The starting design was a 119-residue nanobody, modelled against a MATH domain-containing protein from Brassicaceae. All structures and binding effects described here were computed, and none were measured. Residues are numbered sequentially along each chain, not by an antibody scheme.

Target sequence: MVLKVYPNGDGVGVGNSLSLYLLSESNEKDYVRAKLRVLNQVPSNNVEKQVEGWPNAAENGWGFEKFIPLADLKDASKGFVVEDLLEVEVEIIAFSKTDSF

Starting nanobody: EVQLVESGGGLVQPGGSLRLSCAASGRTSSIEDVGWFRQAPGQEREFVALIRWSSGRTDYSDSAKGRFTISRDNAKNTVYLQMNSLKPEDTGVYFCAAQLYYEPGHLYWGQGTQVTVSS

In silico complex, binder last:
Amino acid sequence: MVLKVYPNGDGVGVGNSLSLYLLSESNEKDYVRAKLRVLNQVPSNNVEKQVEGWPNAAENGWGFEKFIPLADLKDASKGFVVEDLLEVEVEIIAFSKTDSF
Amino acid sequence: EVQLVESGGGLVQPGGSLRLSCAASGRTSSIEDVGWFRQAPGQEREFVALIRWSSGRTDYSDSAKGRFTISRDNAKNTVYLQMNSLKPEDTGVYFCAAQLYYEPGHLYWGQGTQVTVSS
């Protein structure tokens, strides 16, 4: 599993939002549930969204064209960008194998 | 958007059978996958079975293999879960979920139907 980040947006998010996607490196039909995060200096202020489903088809993977508004990232008082650094994270919540006994 | 409505749940004795239904409406031509999940009280929901809409290919969790069959009715936009040889550990709320081809990583959920397996 690989994160794909568009700091200036992708699709309908271009110019307005950061886009964030989770890509499967496998063609297996395993069920996946994961949380994607843009991290904040204060962990309780992290922006977190969940994806879930069966990987197998999407060229850009799973995610959000409008994960977080660029206005929020540009506002230093909101604590997302620190010293020109933005951090993103993925947490795998559930994973189910499907094709074996 | 799709809307999913489950039905067919109930109380059944160990060793018994139930057939659950999941009726889909809305943008049903966009469905890529439909699956069944279940959730016991105080537990996370878990995957049970999957059917790929276009091919009819099915996949099952280890706990469902050999006992449960997922199928669909091409004419009715309805997916079924035939559950046989039911055990008390199969008790829970059963949900169907749909994944649309243009919204990967997002599942549309039904309201759930209660299945209780007890003597």

The nanobody engaged the target with its framework as well as its CDR loops. Binder D33, F37, F47, L50, Q99 and L107 gathered around W54, a target loop residue, with F37 and F47 also covering target Y31. In CDR3, G105 made a backbone hydrogen bond with the target strand at E52, and P104 rested on target W62. Framework E44 and R45 formed salt bridges with target R33 and E52, respectively. This design was the first lead, and each variant was built from and compared with the current lead.

## Variant 1: R52K/R57Y

With R52K/R57Y in CDR2, predicted affinity fell sharply. Binder R52 had sat near the like charge of target K29, which R57 only grazed. Lysine preserved the positive charge, while tyrosine introduced an aromatic ring. The variant could not be placed reliably on the target, and neither replacement can be blamed individually.

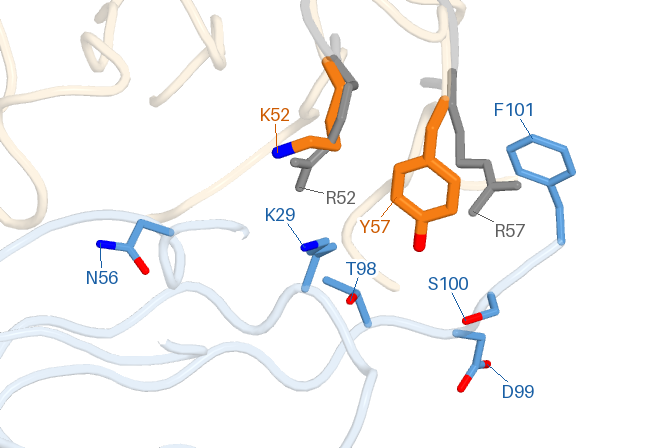
R52K/R57Y near target K29 and T98 to F101, with old side chains gray, new ones orange and target residues blue. Only one of the repeated predictions is pictured each time, with dashes for its possible hydrogen bonds; the discussion ignores those that don't recur across predictions.

## Variant 2: V34S

V34S, in CDR1, was inferior by the score. The valine had made only marginal contact with target W54, and the serine variant had no dependable pose. So little contact explains little, though valine may have supported the nanobody's own fold.

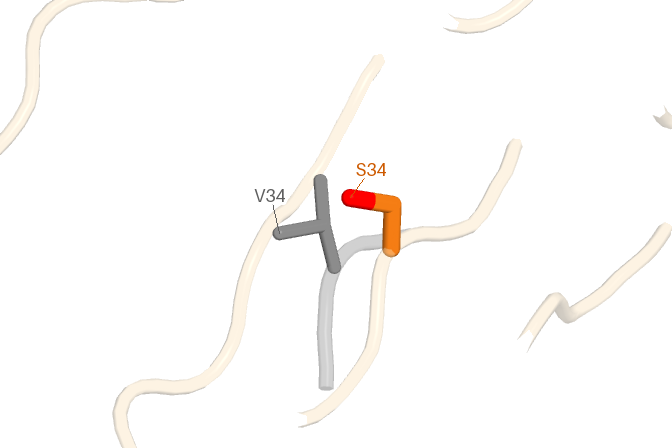
V34S, with no target residue close enough to be drawn.

## Variant 3: D33M

The CDR1 replacement D33M was predicted to destabilize the complex severely. Aspartate had lain against target W54, and with methionine the binding arrangement became uncertain. Hydrophobic side chains often suit tryptophan, but this position may have needed something short or negatively charged.

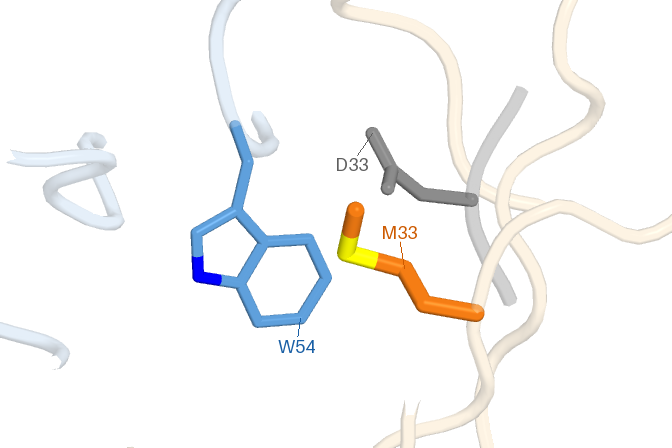
D33M beside target W54.

## Variant 4: L50Q

Predicted affinity fell with L50Q. This CDR2 leucine had contacted target K29 and W54, and no trustworthy pose emerged with glutamine. A polar amide was probably a poorer partner for the tryptophan ring and the lysine's hydrocarbon stem.

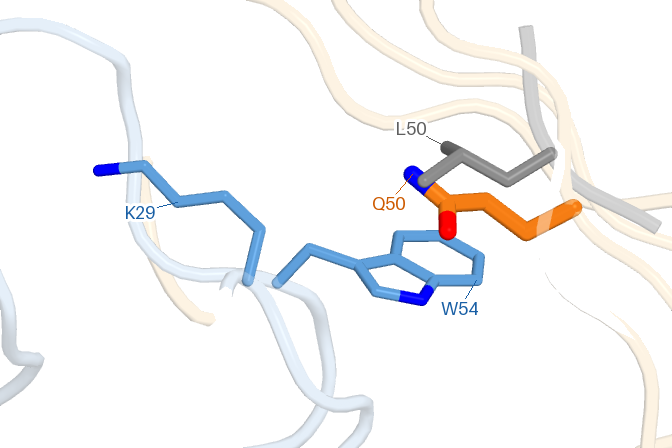
L50Q with target K29 and W54.

## Variant 5: R57E

R57E left the score essentially unchanged. The binder's arginine had only brushed target K29, and glutamate found no consistent partner. Reversing a charge near a lysine can help, but this position seemed too peripheral to benefit. The starting design remained the lead.

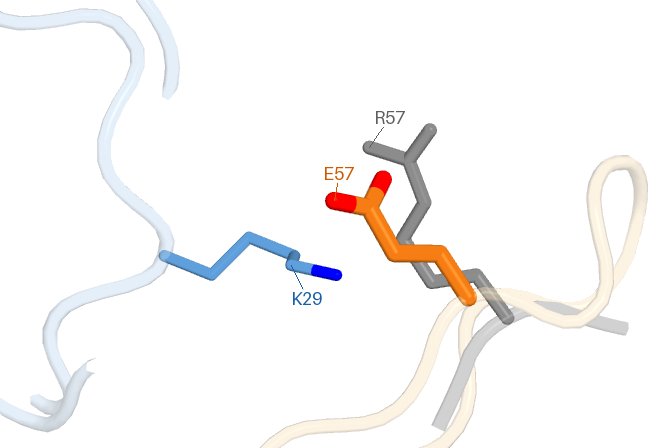
R57E near target K29.

## Variant 6: D59N

D59N, in CDR2, was predicted to stabilize the complex. Asparagine kept the aspartate's contact with target T98 and added a hydrogen bond to target E28. With target E28 and D99 nearby, a neutral hydrogen-bond donor plausibly fitted better than another acid.

Elsewhere, binder E32 gained a salt bridge with target K29 and binder Y60 a backbone hydrogen bond with target D99, while binder R45 lost its bridge to target E52. This variant became the current lead.

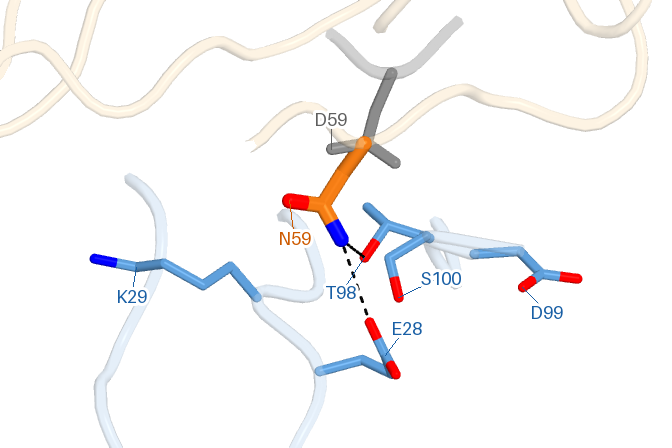
D59N among target E28, K29, T98 and D99.

## Variant 7: P104K

The CDR3 replacement P104K made no appreciable difference to predicted affinity. Lysine lay against target W62 as proline had, although binder N59 lost its hydrogen bond to target E28. Proline's rigid ring appeared dispensable, but the lead stayed as it was.

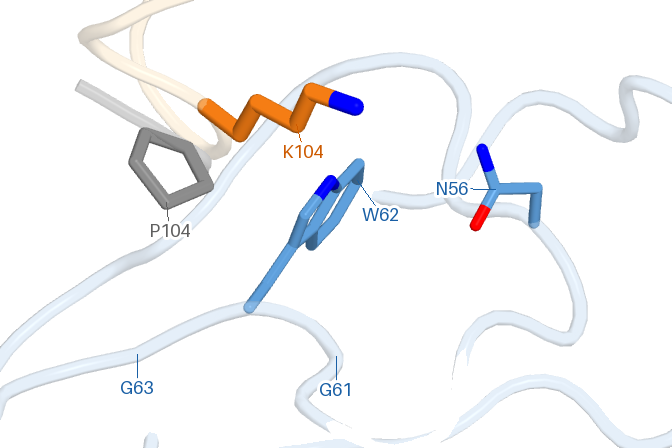
P104K near target G61 and W62.

## Variant 8: Q99K

Q99K, also in CDR3, was far inferior by the score. Glutamine had touched target W54 and hydrogen-bonded to its backbone, whereas the lysine variant yielded no convincing pose. A long, charged side chain may have been hard to accommodate so close to the tryptophan.

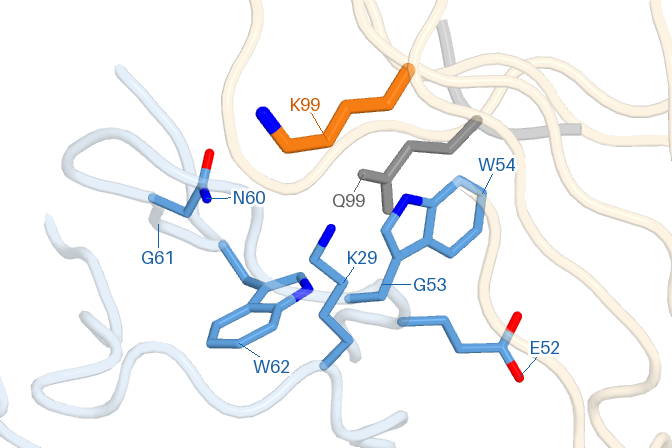
Q99K near target G53, W54 and W62.

## Variant 9: N59R/G105S

Predicted affinity dropped steeply with N59R/G105S. The pair altered both the binder asparagine that bonded to target E28 and the glycine whose backbone paired with target E52. The model could not settle on a pose, and this variant could not separate the two effects.

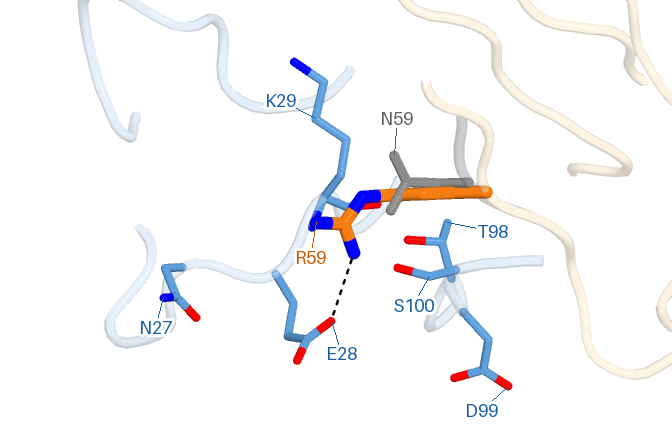
N59R, one of the two replacements, near target E28, T98 and D99.

## Variant 10: G105W

G105W was predicted to destabilize the complex. The backbone bond to target E52 survived, the new ring reached target V51, W62 and F64, and binder P104 gained a backbone hydrogen bond to target W62. However, binder N59 lost its bond to target E28. The added contacts may have come at the cost of a loop shape or binding angle that glycine allowed.

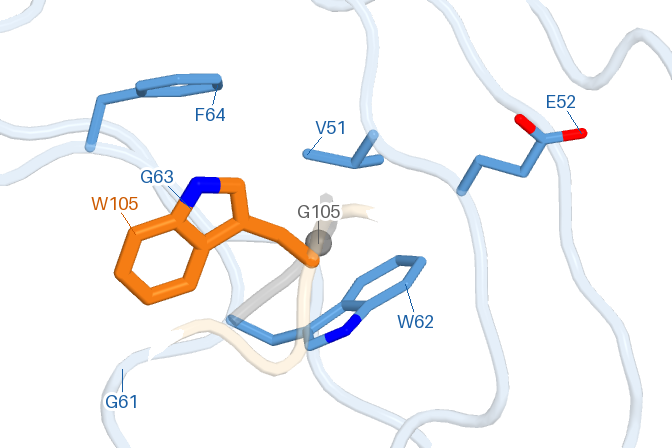
G105W with target V51, E52, W62 and F64.

## Variant 11: P104L

With P104L, predicted affinity held steady. Leucine took over the proline's contact with target W62, much as lysine had. That contact seemed to tolerate quite different side chains, and the D59N design remained the current lead.

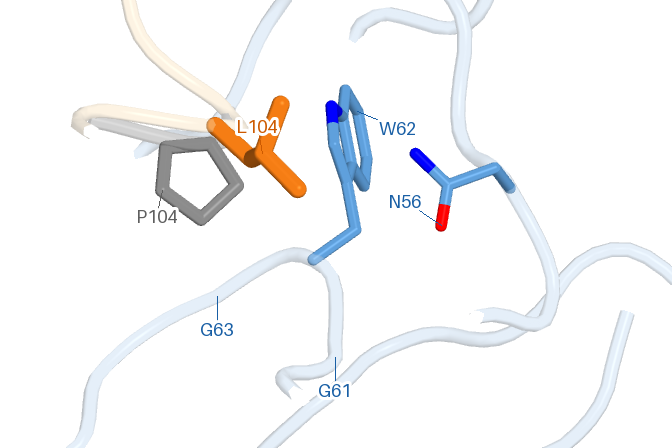
P104L beside target G61 and W62.

## Variant 12: L107Y

L107Y was strongly destabilizing in the prediction. The CDR3 leucine had fitted across target E52, G53 and W54, and the tyrosine variant could not be docked with confidence. A longer, rigid ring probably did not fit against this stretch of the target.

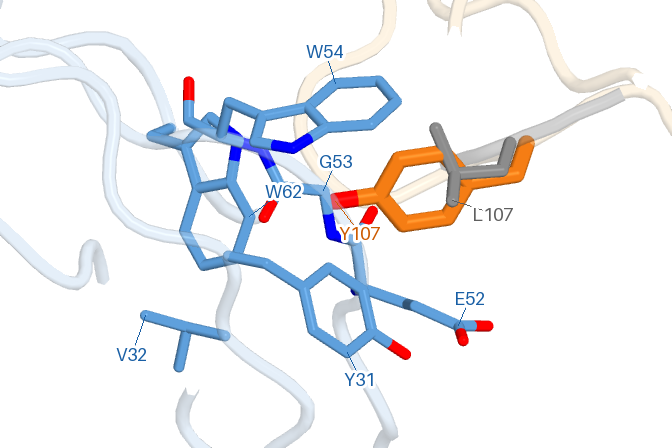
L107Y near target E52, G53 and W54, with the variant laid onto the earlier design's pose.

## Variant 13: G35A

The CDR1 replacement G35A was inferior by the score. Alanine pressed on target W54, which glycine had scarcely reached, and binder D33 gained a hydrogen bond to that tryptophan. Binder F47, however, lost contact with target W54 and S96, and binder E32 traded its salt bridge with target K29 for contacts at target N56 and A57. Even a methyl group seemed enough to shift how the tryptophan sat.

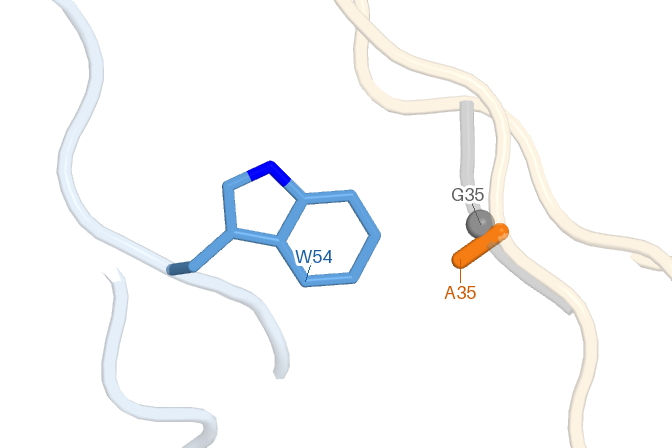
G35A against target W54.

## Variant 14: Q99N/P104K

Predicted affinity rose with Q99N/P104K. The shorter N99 gave up glutamine's hydrogen bond to the target W54 backbone and only skimmed target W54 and W62, while K104 lay against target G61 and W62. Binder R52 gained a salt bridge with target E59. Binder E32 left target K29 and approached that same glutamate, and binder H106 lost a backbone bond to target E52.

Since P104K alone had been neutral, Q99N appeared to matter, either by itself or together with the lysine. The contacts gave no clear reason, though a shorter side chain may have eased crowding. Both replacements entered the current lead.

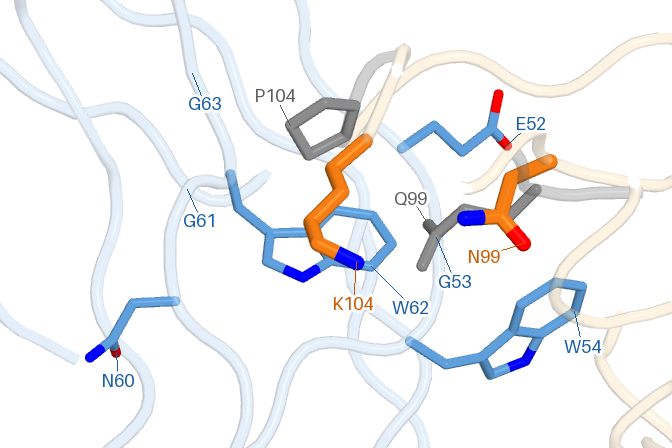
Q99N/P104K near target W54, G61 and W62.

## Variant 15: G35T/G105Y

G35T/G105Y was much inferior by the score. It put side chains on two binder glycines, one beside target W54 and one paired with target E52, and no reliable pose resulted. The loss could not be apportioned, but it agreed with the earlier costs of enlarging each position.

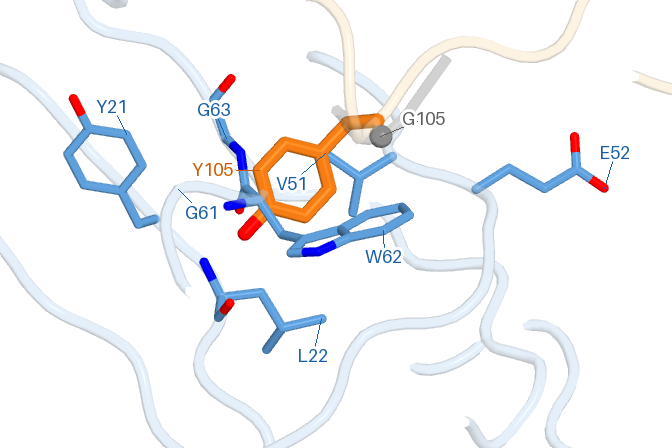
G105Y, one of the two replacements, near target V51, E52 and W62, with the variant laid onto the earlier design's pose.

## Variant 16: N59R

N59R on its own left predicted affinity about level and was not kept. Asparagine had hydrogen-bonded to target E28 and T98. Arginine bonded to both and formed a salt bridge with E28, perhaps offset by the cost of ordering a long side chain. This cast suspicion on G105S in variant 9, although the lead had changed in between.

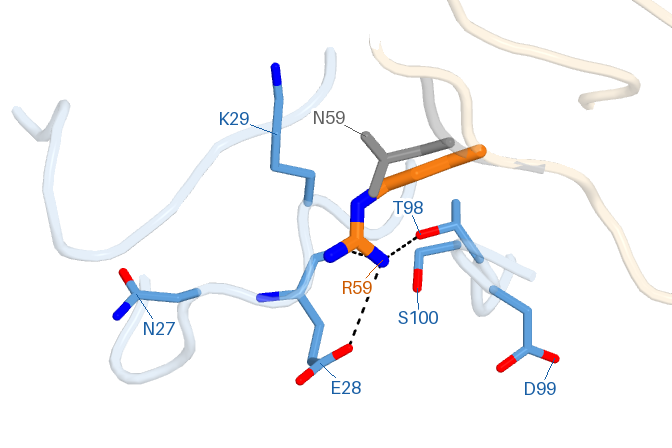
N59R among target E28, K29, T98 and D99.

## Variant 17: R52T

The CDR2 replacement R52T was superior by the score. Arginine had bridged to target E59 but also sat near the positive target K29. Threonine gave up the bridge and hardly touched K29, which now paired with binder E32 and contacted binder D33. Binder N59 lost its contact with target D99.

Removing the positive charge, which lysine had retained in variant 1, probably freed target K29 to engage the acids of CDR1. R52T joined the current lead.

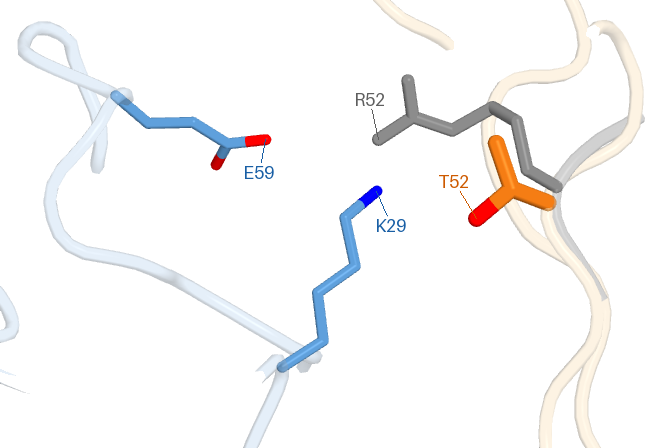
R52T with target K29 and E59.

## Variant 18: D33Y

With D33Y, predicted affinity fell a long way. Tyrosine still contacted target K29 and W54, but could not replace the aspartate's salt bridge to K29. Binder E32 also lost its bridge, and binder N59 its hydrogen bonds to target E28 and T98. Binder W109 gained a bond to target E52, evidently too little to compensate. As with methionine, a larger, uncharged residue seemed ill suited here.

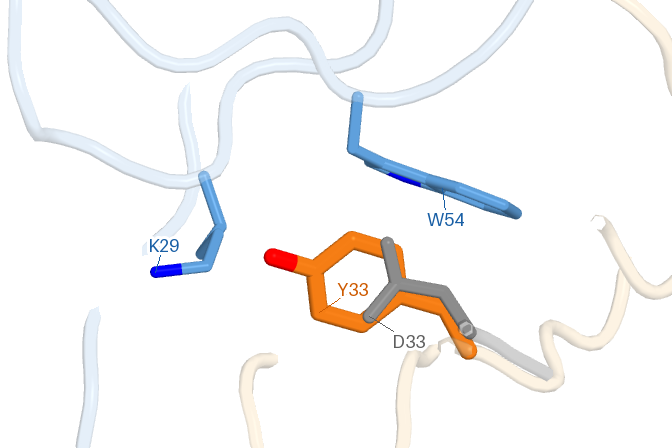
D33Y beside target K29 and W54.

## Variant 19: K104F/L107I

K104F/L107I was predicted to destabilize the complex greatly. Binder K104 had rested on target E59 and W62, whereas phenylalanine only grazed target E59 and G61. Isoleucine kept contact with target E52 and W54 but lost G53. Binder N99 moved against target W54, and binder N59 lost its bond to target E28. CDR3 appeared to fit less well, though either replacement could have been responsible.

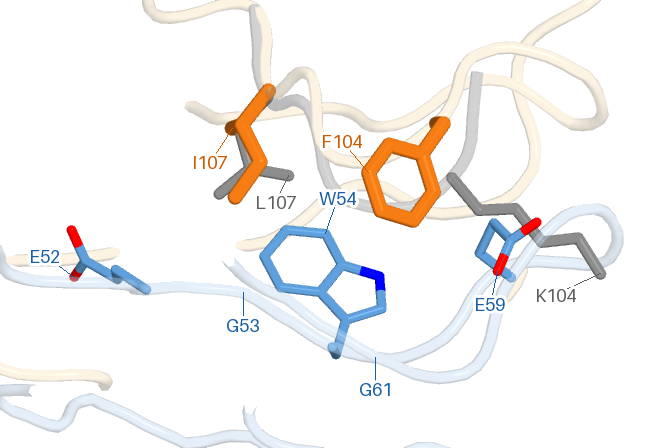
K104F/L107I near target E52, G53, W54 and E59, with the old binder laid onto the new pose.

## The final design and the target's preferences

The best design was variant 17, carrying R52T/D59N/Q99N/P104K. It was far superior to the start by the score, although its modelled interface was only moderately confident.

Final nanobody: EVQLVESGGGLVQPGGSLRLSCAASGRTSSIEDVGWFRQAPGQEREFVALITWSSGRTNYSDSAKGRFTISRDNAKNTVYLQMNSLKPEDTGVYFCAANLYYEKGHLYWGQGTQVTVSS

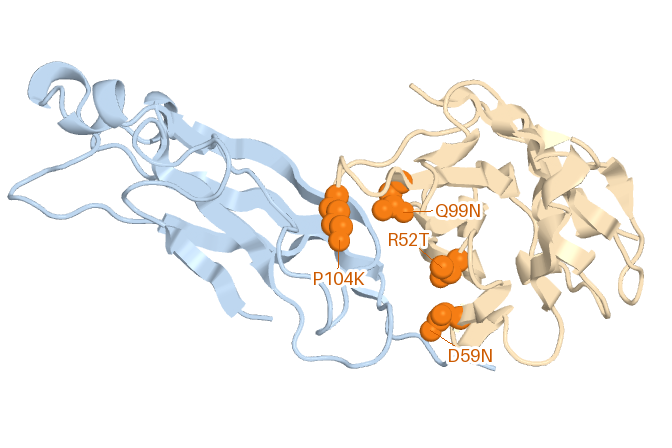
The final complex, with the target pale blue, the binder pale orange and side chains that differ from the start as orange spheres.

The predictions favored a snug, largely hydrophobic seat for target W54, built from binder F37, F47, L50 and L107. The two phenylalanines also covered target Y31 but were never varied. Glycine was preferred at binder 35, and at 105, where the backbone paired with target E52. Asparagine at binder 99 did well alongside K104, while position 104 accepted proline, leucine or lysine against target W62.

Around this core, the predictions favored the acidic binder E32 and D33 facing target K29, with a small, neutral residue at binder 52. Binder 59 was best served by a hydrogen-bond donor, asparagine or arginine, for target E28 and T98. Untested framework contacts completed the interface, with binder E44 pairing with target R33, and binder Y60 and K65 holding target D99 and F101.

The predictions argued against positive charge beside target K29, an acid at binder 59, lysine at 99, polar replacements at 34 or 50, and extra bulk at 33, 35, 105 or 107. They favored preserving the fit around target W54 and matching the charges at its edge over simply adding contacts.